# A minibinder interface on a DUF6878 protein

An exposed helix flanked by loops poses an awkward chemical problem: a binder must shield its greasy side chains from water while accommodating the charges scattered among them. That was the site here, on a DUF6878 domain-containing protein from Sphingomonadales, whose sequence may represent just one domain. None of these binders was made or assayed, and all structures and binding effects were computed.

Target sequence: MVRPTPSLEELPMVDMSQALADFERARAESRVRVTTKIDRLKHAVLAPLRELGITSVEIAFDGYGDSGAVERIFSYDAENQESELPEEAVVLLEGDDTARETSLRSALEELTYAALELHHPGWENNDGAGGALEIDVAQGSFMLDCKLRYTAYDDHYDEL

Starting binder, 64 residues: MPRQRFSLENFDTSGVPPAVAEQVVEIMNEIGAERDMDNSELHSRISEFLEFVRGIYEELRRRQ

Folding the sequences together gives this model.
């Protein structure tokens, strides 16, 4: 038997205290999971980057209106010459004794998205954000430079 | 930057009953004040909680 979908006004009020507690628990669990993913991704990309002679990487991203993506990846050698990021496979551990293969480019993109999810969830929504994940390969330093945008209004009222 | 209290206008509340969305924003504004959250953190947390609650209502509609 198919029942009509109730309107929003007909749906029950949720227990907000319970919903908040469940939300906070789910959020805490997600943050642990994402932090672990970031750590594994950092380890998966550093050795291949060093073997390729790459000393720094910049993963540029931009997001707006519920749409966001990594736009470009720049990589540089020890003489600050831009080199093309080669198509190289890396192995990413999943933490349950399983592993998957992905490309170095995809791993860098995943790392960038995971970092944004952890530090700036919703970065691609509304006014969005732009910036880059910056990697110093020699130091093993990963820095997320994120510029969050917002709308401000300067109201004016003029009579014609 | 002064602490902002947000309103429904600042968020996508589709799929959530208006009264519930108002409670989400009101509760989170109070939590933000208690925890001294900055405006960016509070806005993001409200967005996340609204998405969580939207999921509850999507499931309720599906089970109808």
């Amino acid at each position: 038997m198919v029942r009509p979908t109730p309107s929003l006004e007909e749906l029950p009020m949720v227990d907000m205290s319970q919903a908040l507690a469940d939300f906070e628990r789910a959020r805490a669990e997600s943050r642990v999971r994402v932090t672990t993913k970031i750590d594994r991704l950092k380890h998966a990309v550093l050795a291949p980057l060093r073997e390729l002679g790459i000393t720094s990487v910049e993963i540029a991203f931009d997001g707006y209106g519920d749409s966001g993506a990594v736009e470009r990846i720049f990589s540089y050698d020890a003489e600050n010459q831009e080199s093309e990021l080669p198509e190289e496979a890396v192995v990413l551990l999943e933490g349950d004794d399983t592993a998957r293969e992905t490309s170095l480019r995809s791993a860098l993109e995943e790392l960038t998205y995971a970092a944004l999810e952890l530090h700036h969830p919703g970065w691609e929504n509304n006014d969005g954000a732009g910036g880059a994940l910056e990697i110093d390969v020699a130091q093993g330093s990963f820095m997320l430079d994120c510029k969050l945008r917002y709308t401000a209004y300067d109201d004016h009222y003029d009579e014609l | 930057m002064p602490r902002q209290r947000f309103s429904l206008e600042n968020f996508d509340t589709s799929g959530v009953p208006p009264a519930v969305a108002e409670q989400v924003v009101e509760i989170m504004n109070e939590i933000g004040a208690e925890r001294d959250m900055d405006n960016s953190e509070l806005h993001s947390r409200i967005s996340e909680f609204l998405e969580f609650v939207r999921g509850i209502y999507e499931e309720l509609r599906r089970r109808q």

The binder laid two helices against the target stretch from Leu8 to Arg27 and also reached target Pro121 and Tyr150. A script introduced mutations into the best design so far, called the template, and each mutant was compared with that template.

## The middle of helix 2 and its surroundings

The first mutant changed binder phenylalanine 52 to alanine, and computed binding fell sharply. In helix 2, the Phe52 ring had rested against target Asp22 and Phe23. With only a methyl group there, the binder could not be placed reliably on the target, suggesting that the ring supplied essential nonpolar surface.

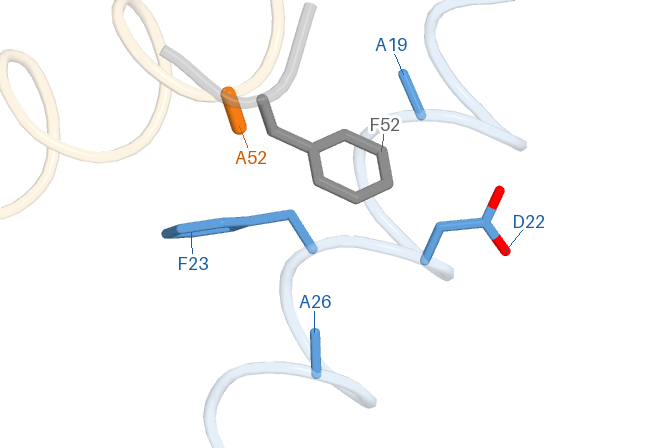
Phenylalanine 52 to alanine, with the old side chain in gray, the new one in orange, and target Ala19, Asp22, Phe23 and Ala26 in blue. Each close-up shows one of several predicted models, with close polar atoms joined by dashes; the text counts only contacts that most of the models share.

Mutant 2 combined arginine 35 to lysine with phenylalanine 52 to isoleucine and was far inferior by the score. Binder Arg35, in helix 1, had only grazed target Glu24, and no dependable complex emerged to show the new contacts. Isoleucine is hydrophobic but lacks a flat ring to lay against target Phe23, a plausible cause that this pairing could not isolate.

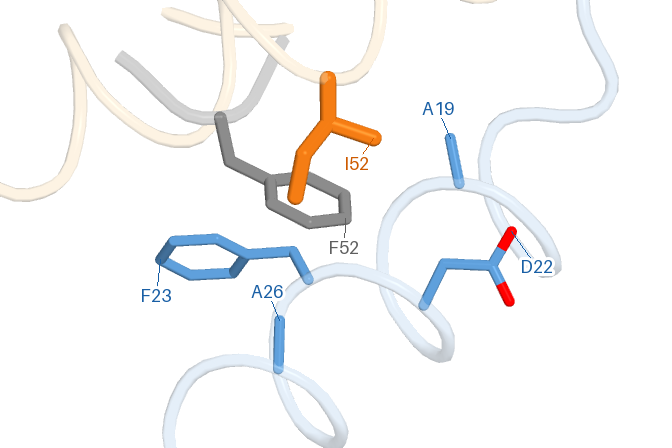
Phenylalanine 52 to isoleucine beside target Ala19, Asp22, Phe23 and Ala26.

Valine 16 to methionine, together with phenylalanine 49 to alanine, was predicted to be severely damaging. Binder Val16, in a loop, had brushed target Leu8, whereas Phe49 in helix 2 had nestled among target Met16, Ala19, Leu20 and Phe23. The mutant had no trustworthy placement. Emptying that hydrophobic patch seemed the likelier cause, although neither mutation was examined alone.

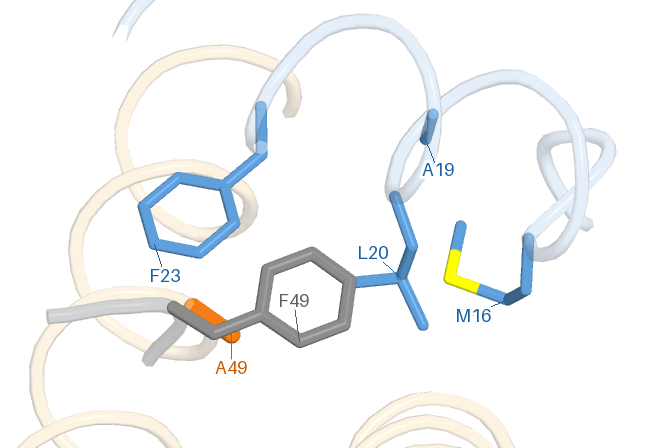
Phenylalanine 49 to alanine among target Met16, Ala19, Leu20 and Phe23.

With histidine 43 to glutamine and phenylalanine 52 to valine, the modelled interaction became much weaker. Binder His43, earlier in helix 2, had made only glancing contact with target Asn126. The arrangement of the complex was again uncertain, consistent with valine being too short to cover target Phe23, though glutamine may have contributed.

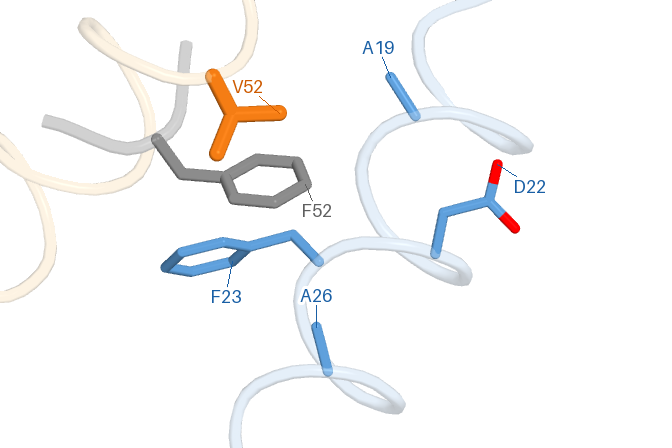
Phenylalanine 52 to valine near target Ala19, Asp22, Phe23 and Ala26.

Mutant 5 carried isoleucine 31 to valine and phenylalanine 52 to threonine, and computed binding dropped steeply. Binder Ile31 had lain against target Leu20 from helix 1, so both mutations shortened side chains that covered the target helix. Threonine also brought a hydroxyl to a largely nonpolar spot. No convincing complex remained from which to apportion the loss.

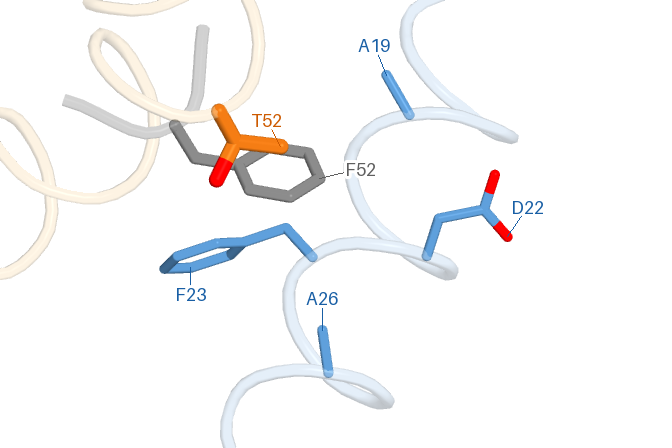
Phenylalanine 52 to threonine facing target Ala19, Asp22, Phe23 and Ala26.

## The rim of the helical contact

Arginine 35 to histidine was predicted to be tolerated, with essentially no change. The binder arginine's faint contact with target Glu24 disappeared, and histidine found no lasting partner. Position 35 therefore appeared to contribute little, which pointed indirectly to position 52 as the trouble in mutant 2. The starting design remained the template.

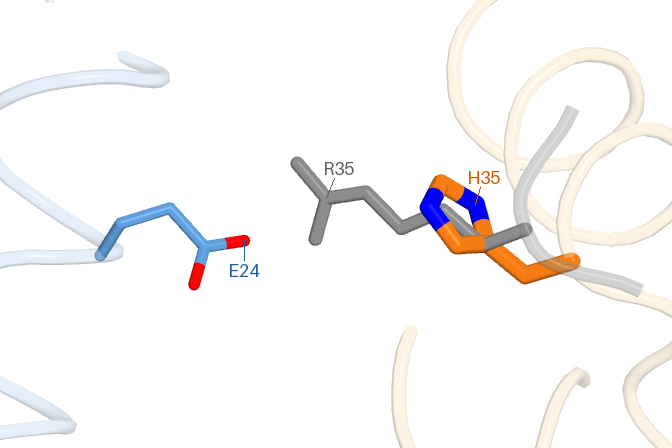
Arginine 35 to histidine near target Glu24.

Mutant 7 paired aspartate 38 to valine with glutamate 48 to serine and was superior by the score. In the binder loop between the helices, Asp38 had lacked a steady partner, while Val38 just reached target Leu148. In helix 2, Glu48 had leaned on target Phe23 and Pro121 and formed a salt bridge with target Arg27; serine kept only the Phe23 contact.

Binder Glu41 took over the bridge to Arg27, and binder Pro2 met target Tyr150. Binder Ser44 exchanged its hydrogen bond to the target Pro121 backbone for packing against that residue. Removing a carboxylate from beside nonpolar side chains may have reduced the cost of shedding water, but neither mutation could be credited separately. Both were carried into the new template.

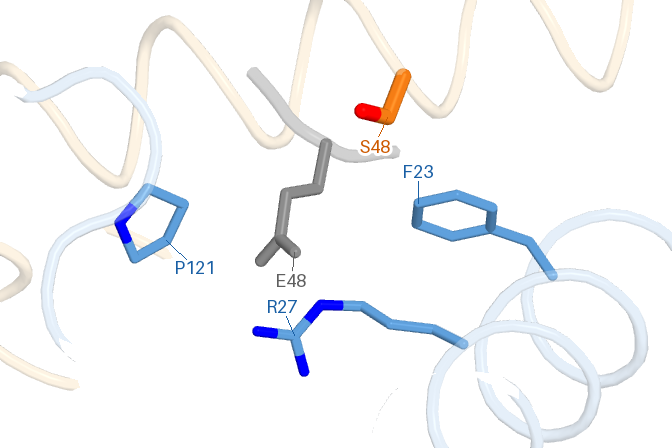
Glutamate 48 to serine with target Phe23, Arg27 and Pro121.

## Helix 2 along the target's N-terminal region

Glycine 15 to alanine plus leucine 60 to serine made the modelled interaction far weaker. Binder loop position 15 had no persistent target contact in either form. Near the end of helix 2, Ser60 still touched target Pro12, as leucine had. Binder Tyr57 gained contact with Pro12 but lost its hydrogen bond to the target Val14 backbone. Serine may have covered proline poorly, or alanine may have strained a loop that needed glycine's flexibility.

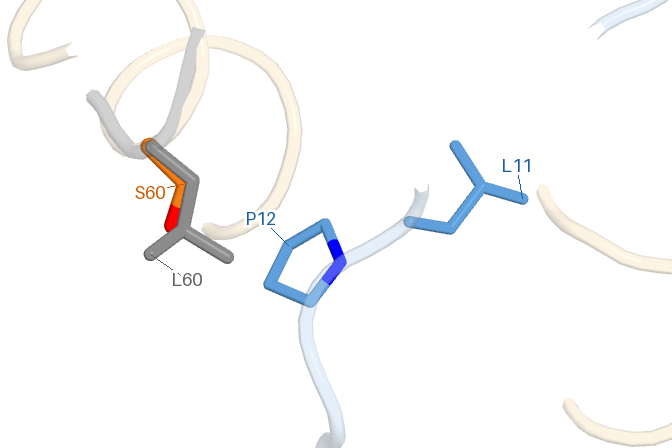
Leucine 60 to serine beside target Leu11 and Pro12.

Phenylalanine 52 to methionine, on its own, was far inferior by the score. The methionine still reached target Phe23 but touched Ala19 in place of Asp22. Meanwhile binder Arg45 lost its packing on target Phe23 and the salt bridge it made to target Glu24 in this template. A flexible hydrophobic chain apparently could not replace a broad, rigid ring, an inference that fitted every substitution at position 52.

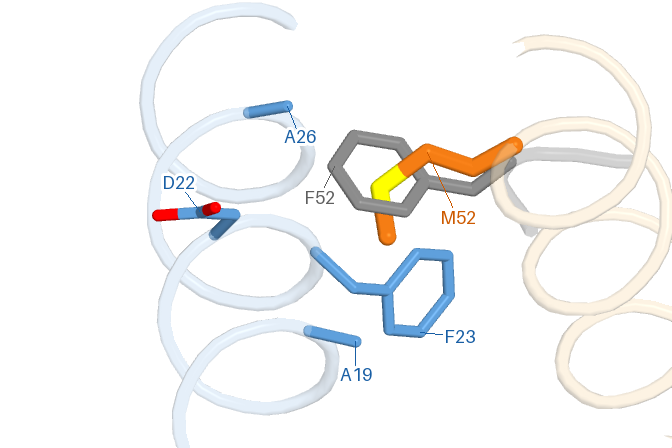
Phenylalanine 52 to methionine against target Ala19, Asp22, Phe23 and Ala26.

Computed binding went down when arginine 45 was changed to aspartate. This helix 2 arginine had stretched over target Phe23 and Arg27 and paired with target Glu24, despite the nearby positive charge of Arg27. Aspartate formed a salt bridge to Arg27 but gave up the packing and the Glu24 pairing, and binder Glu41 lost its own bridge. Resolving an apparent charge conflict thus seemed to cost more than it returned.

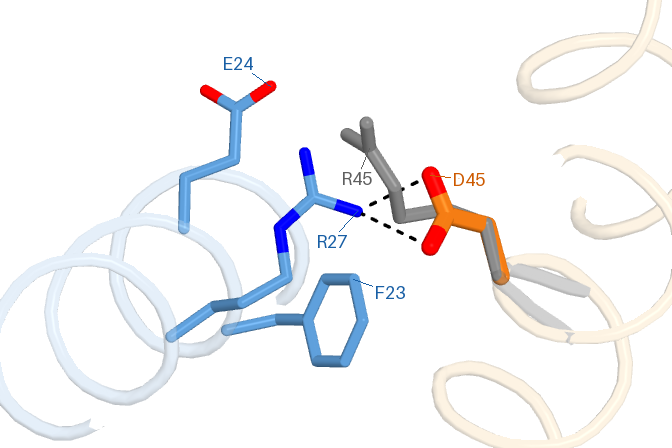
Arginine 45 to aspartate among target Phe23, Glu24 and Arg27.

Mutant 11 changed arginine 45 to lysine and arginine 61 to lysine, which was predicted to be highly damaging. Binder Lys45 stayed on target Phe23 and near the charge of Arg27, but neither packed on Arg27 nor bridged to Glu24. Late in helix 2, Lys61 only skimmed target Leu11, where arginine had sat firmly.

Binder Val24 settled against target Met16, but binder Met1 and Pro2 left target Tyr150, and binder Ile31 left target Leu20. Charge alone was evidently insufficient at one or both positions, perhaps because lysine lacks arginine's flat guanidinium group.

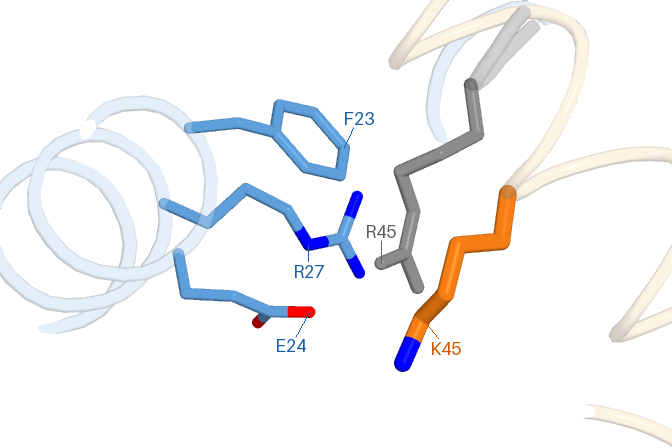
Arginine 45 to lysine next to target Phe23, Glu24 and Arg27.

The modelled interaction weakened with proline 17 to methionine and tyrosine 57 to valine. Binder Pro17, in the loop before helix 1, had rested on target Leu8; methionine merely brushed target Pro12. Binder Tyr57 had packed against target Leu11 and Val14 and hydrogen-bonded to the backbone of Pro12 and Val14. Valine, short and without a hydroxyl, kept just a trace of the Val14 contact. A new contact between binder Ile56 and target Ala19 apparently did not offset the combined losses.

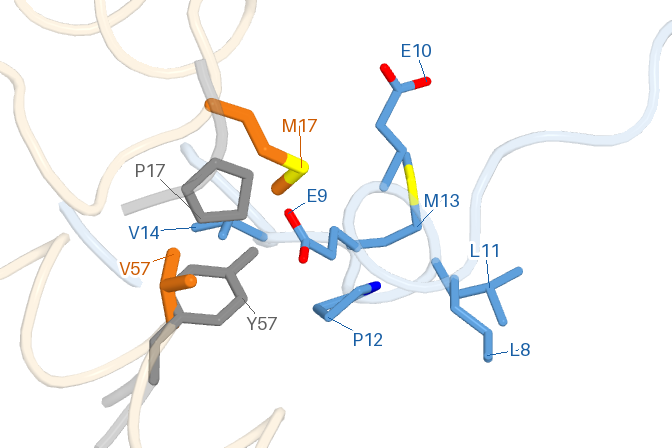
Tyrosine 57 to valine and proline 17 to methionine along the target segment from Leu8 to Val14.

## Near the target's C-terminal loops

Methionine 1 to proline was predicted to be advantageous. Both residues, at the tip of the binder's opening loop, packed against target Tyr150, so the contacts did not explain the gain. Proline often sits well on aromatic rings and restricts backbone motion, either of which might have helped. This mutant became the template.

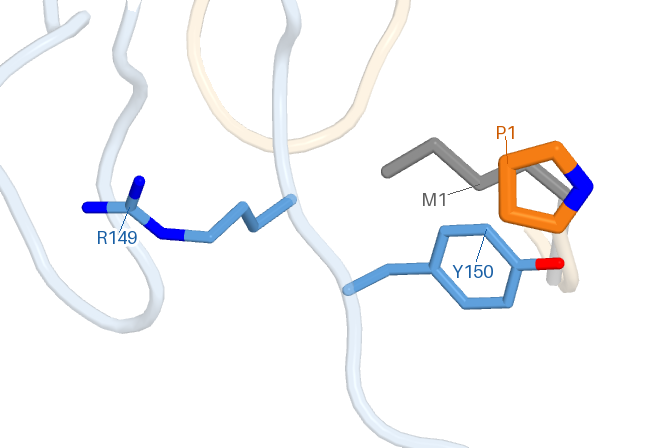
Methionine 1 to proline beside target Arg149 and Tyr150.

Mutant 14 introduced valine 24 to alanine and histidine 43 to phenylalanine, and computed binding went up. In helix 1, binder position 24 grazed target Met16 both before and after. Binder Phe43 lay against target Asn125, whereas histidine had scarcely reached Asn126. A larger, less polar ring could cover this loop more effectively, although the alanine, which favors helices, may also have helped. Both mutations joined the template.

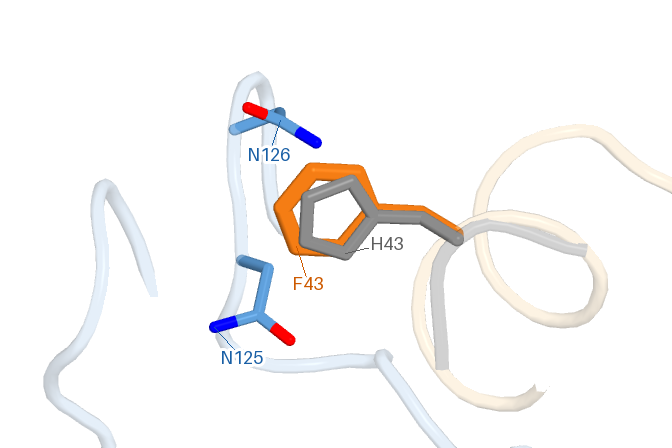
Histidine 43 to phenylalanine near target Asn125 and Asn126.

## Around target Glu24 and Arg27

Arginine 45 to leucine left the modelled interaction much weaker. Leucine preserved the packing on target Phe23 and Arg27 and removed the like-charge pairing, but could not bridge to target Glu24. Although binder Arg35 picked up that bridge, binder Glu41 parted from target Arg27, Ser44 from target Pro121, and Gln64 from target Pro6. Arg45 thus seemed to support a wider arrangement of contacts.

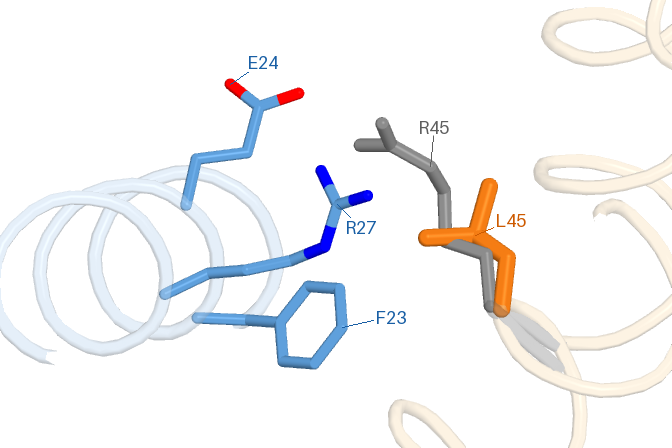
Arginine 45 to leucine with target Phe23, Glu24 and Arg27.

Combining arginine 45 to leucine with glutamine 64 to arginine was far inferior by the score. Binder Leu45 packed as before, and the Glu41 bridge and Ser44 packing again vanished, though binder Pro2 gained contact with target Tyr150. At the binder's C terminus, Arg64 traded packing on target Pro6 for a position near the like charge of target Arg3. Since leucine alone had produced a large predicted loss, any added penalty from Arg64 was unclear.

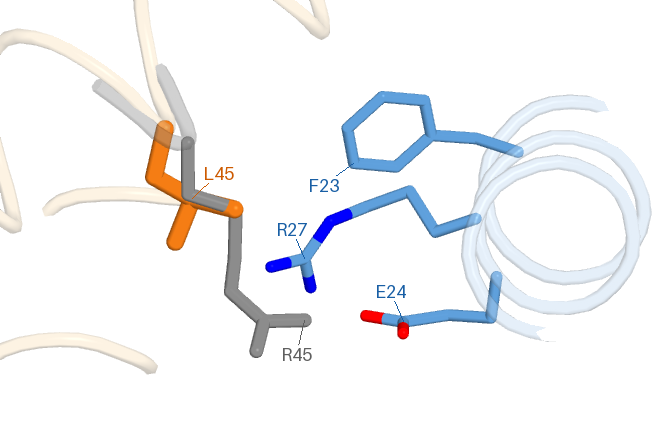
Arginine 45 to leucine, in the mutant also carrying Arg64, facing target Phe23, Glu24 and Arg27.

Glutamate 41 to histidine with arginine 45 to phenylalanine left computed binding about level. Binder His41 gave up the bridge to target Arg27 but hydrogen-bonded to target His120 and the His119 backbone, and packed on His120 and Pro121. Binder Phe45 spread across target Phe23, Glu24 and Arg27. Binder Ala24 moved against target Met16, while binder Arg35 bridged to target Glu24 near the like charge of Arg27. The new contacts may have balanced the lost ones, and the template stayed as it was.

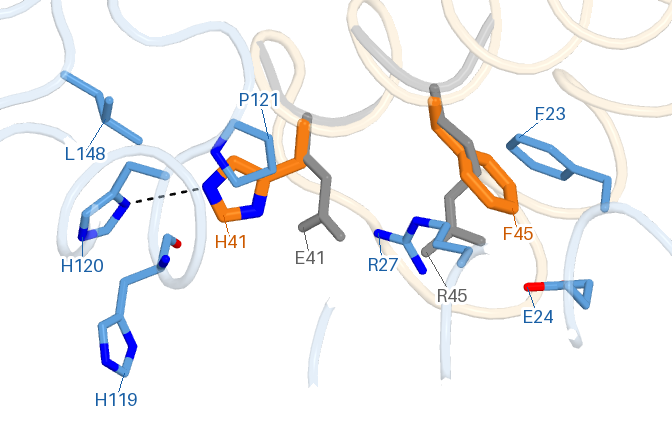
Arginine 45 to phenylalanine and glutamate 41 to histidine, with target Phe23, Glu24, Arg27, His119, His120 and Pro121.

## What the target asked of a binder

The best design was mutant 14, carrying Pro1, Ala24, Val38, Phe43 and Ser48. It was far superior to the start by the score, and its interface was predicted with confidence.

Final binder: PPRQRFSLENFDTSGVPPAVAEQAVEIMNEIGAERDMVNSELFSRISSFLEFVRGIYEELRRRQ

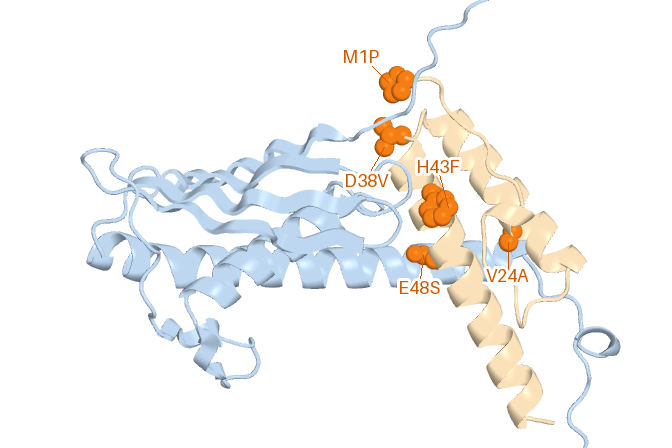
The final complex, with the target in pale blue, the binder in pale orange, and side chains that differ from the start as orange spheres.

Above all, the predictions favored covering the target helix with large aromatic side chains. The clearest case was binder Phe52 against target Phe23, where smaller, branched and flexible replacements all fared badly. Paired mutations gave less direct support for keeping binder Phe49 in the neighboring hydrophobic patch, and for Tyr57, Leu60 and Arg61 along the target's N-terminal loop. There, nonpolar contact was combined with hydrogen bonds to the backbone.

At binder position 45, the predictions favored arginine, which both packed and paired with target Glu24, with Glu41 alongside to engage target Arg27. Phenylalanine there together with His41 was a comparable alternative. At the edges they favored Pro1 against target Tyr150, Val38 together with Ser48, and Phe43 together with Ala24, while position 35 accepted histidine. They argued against shrinking the central rings, assuming that lysine could stand in for arginine, or removing an apparent charge conflict without replacing the contacts built around it.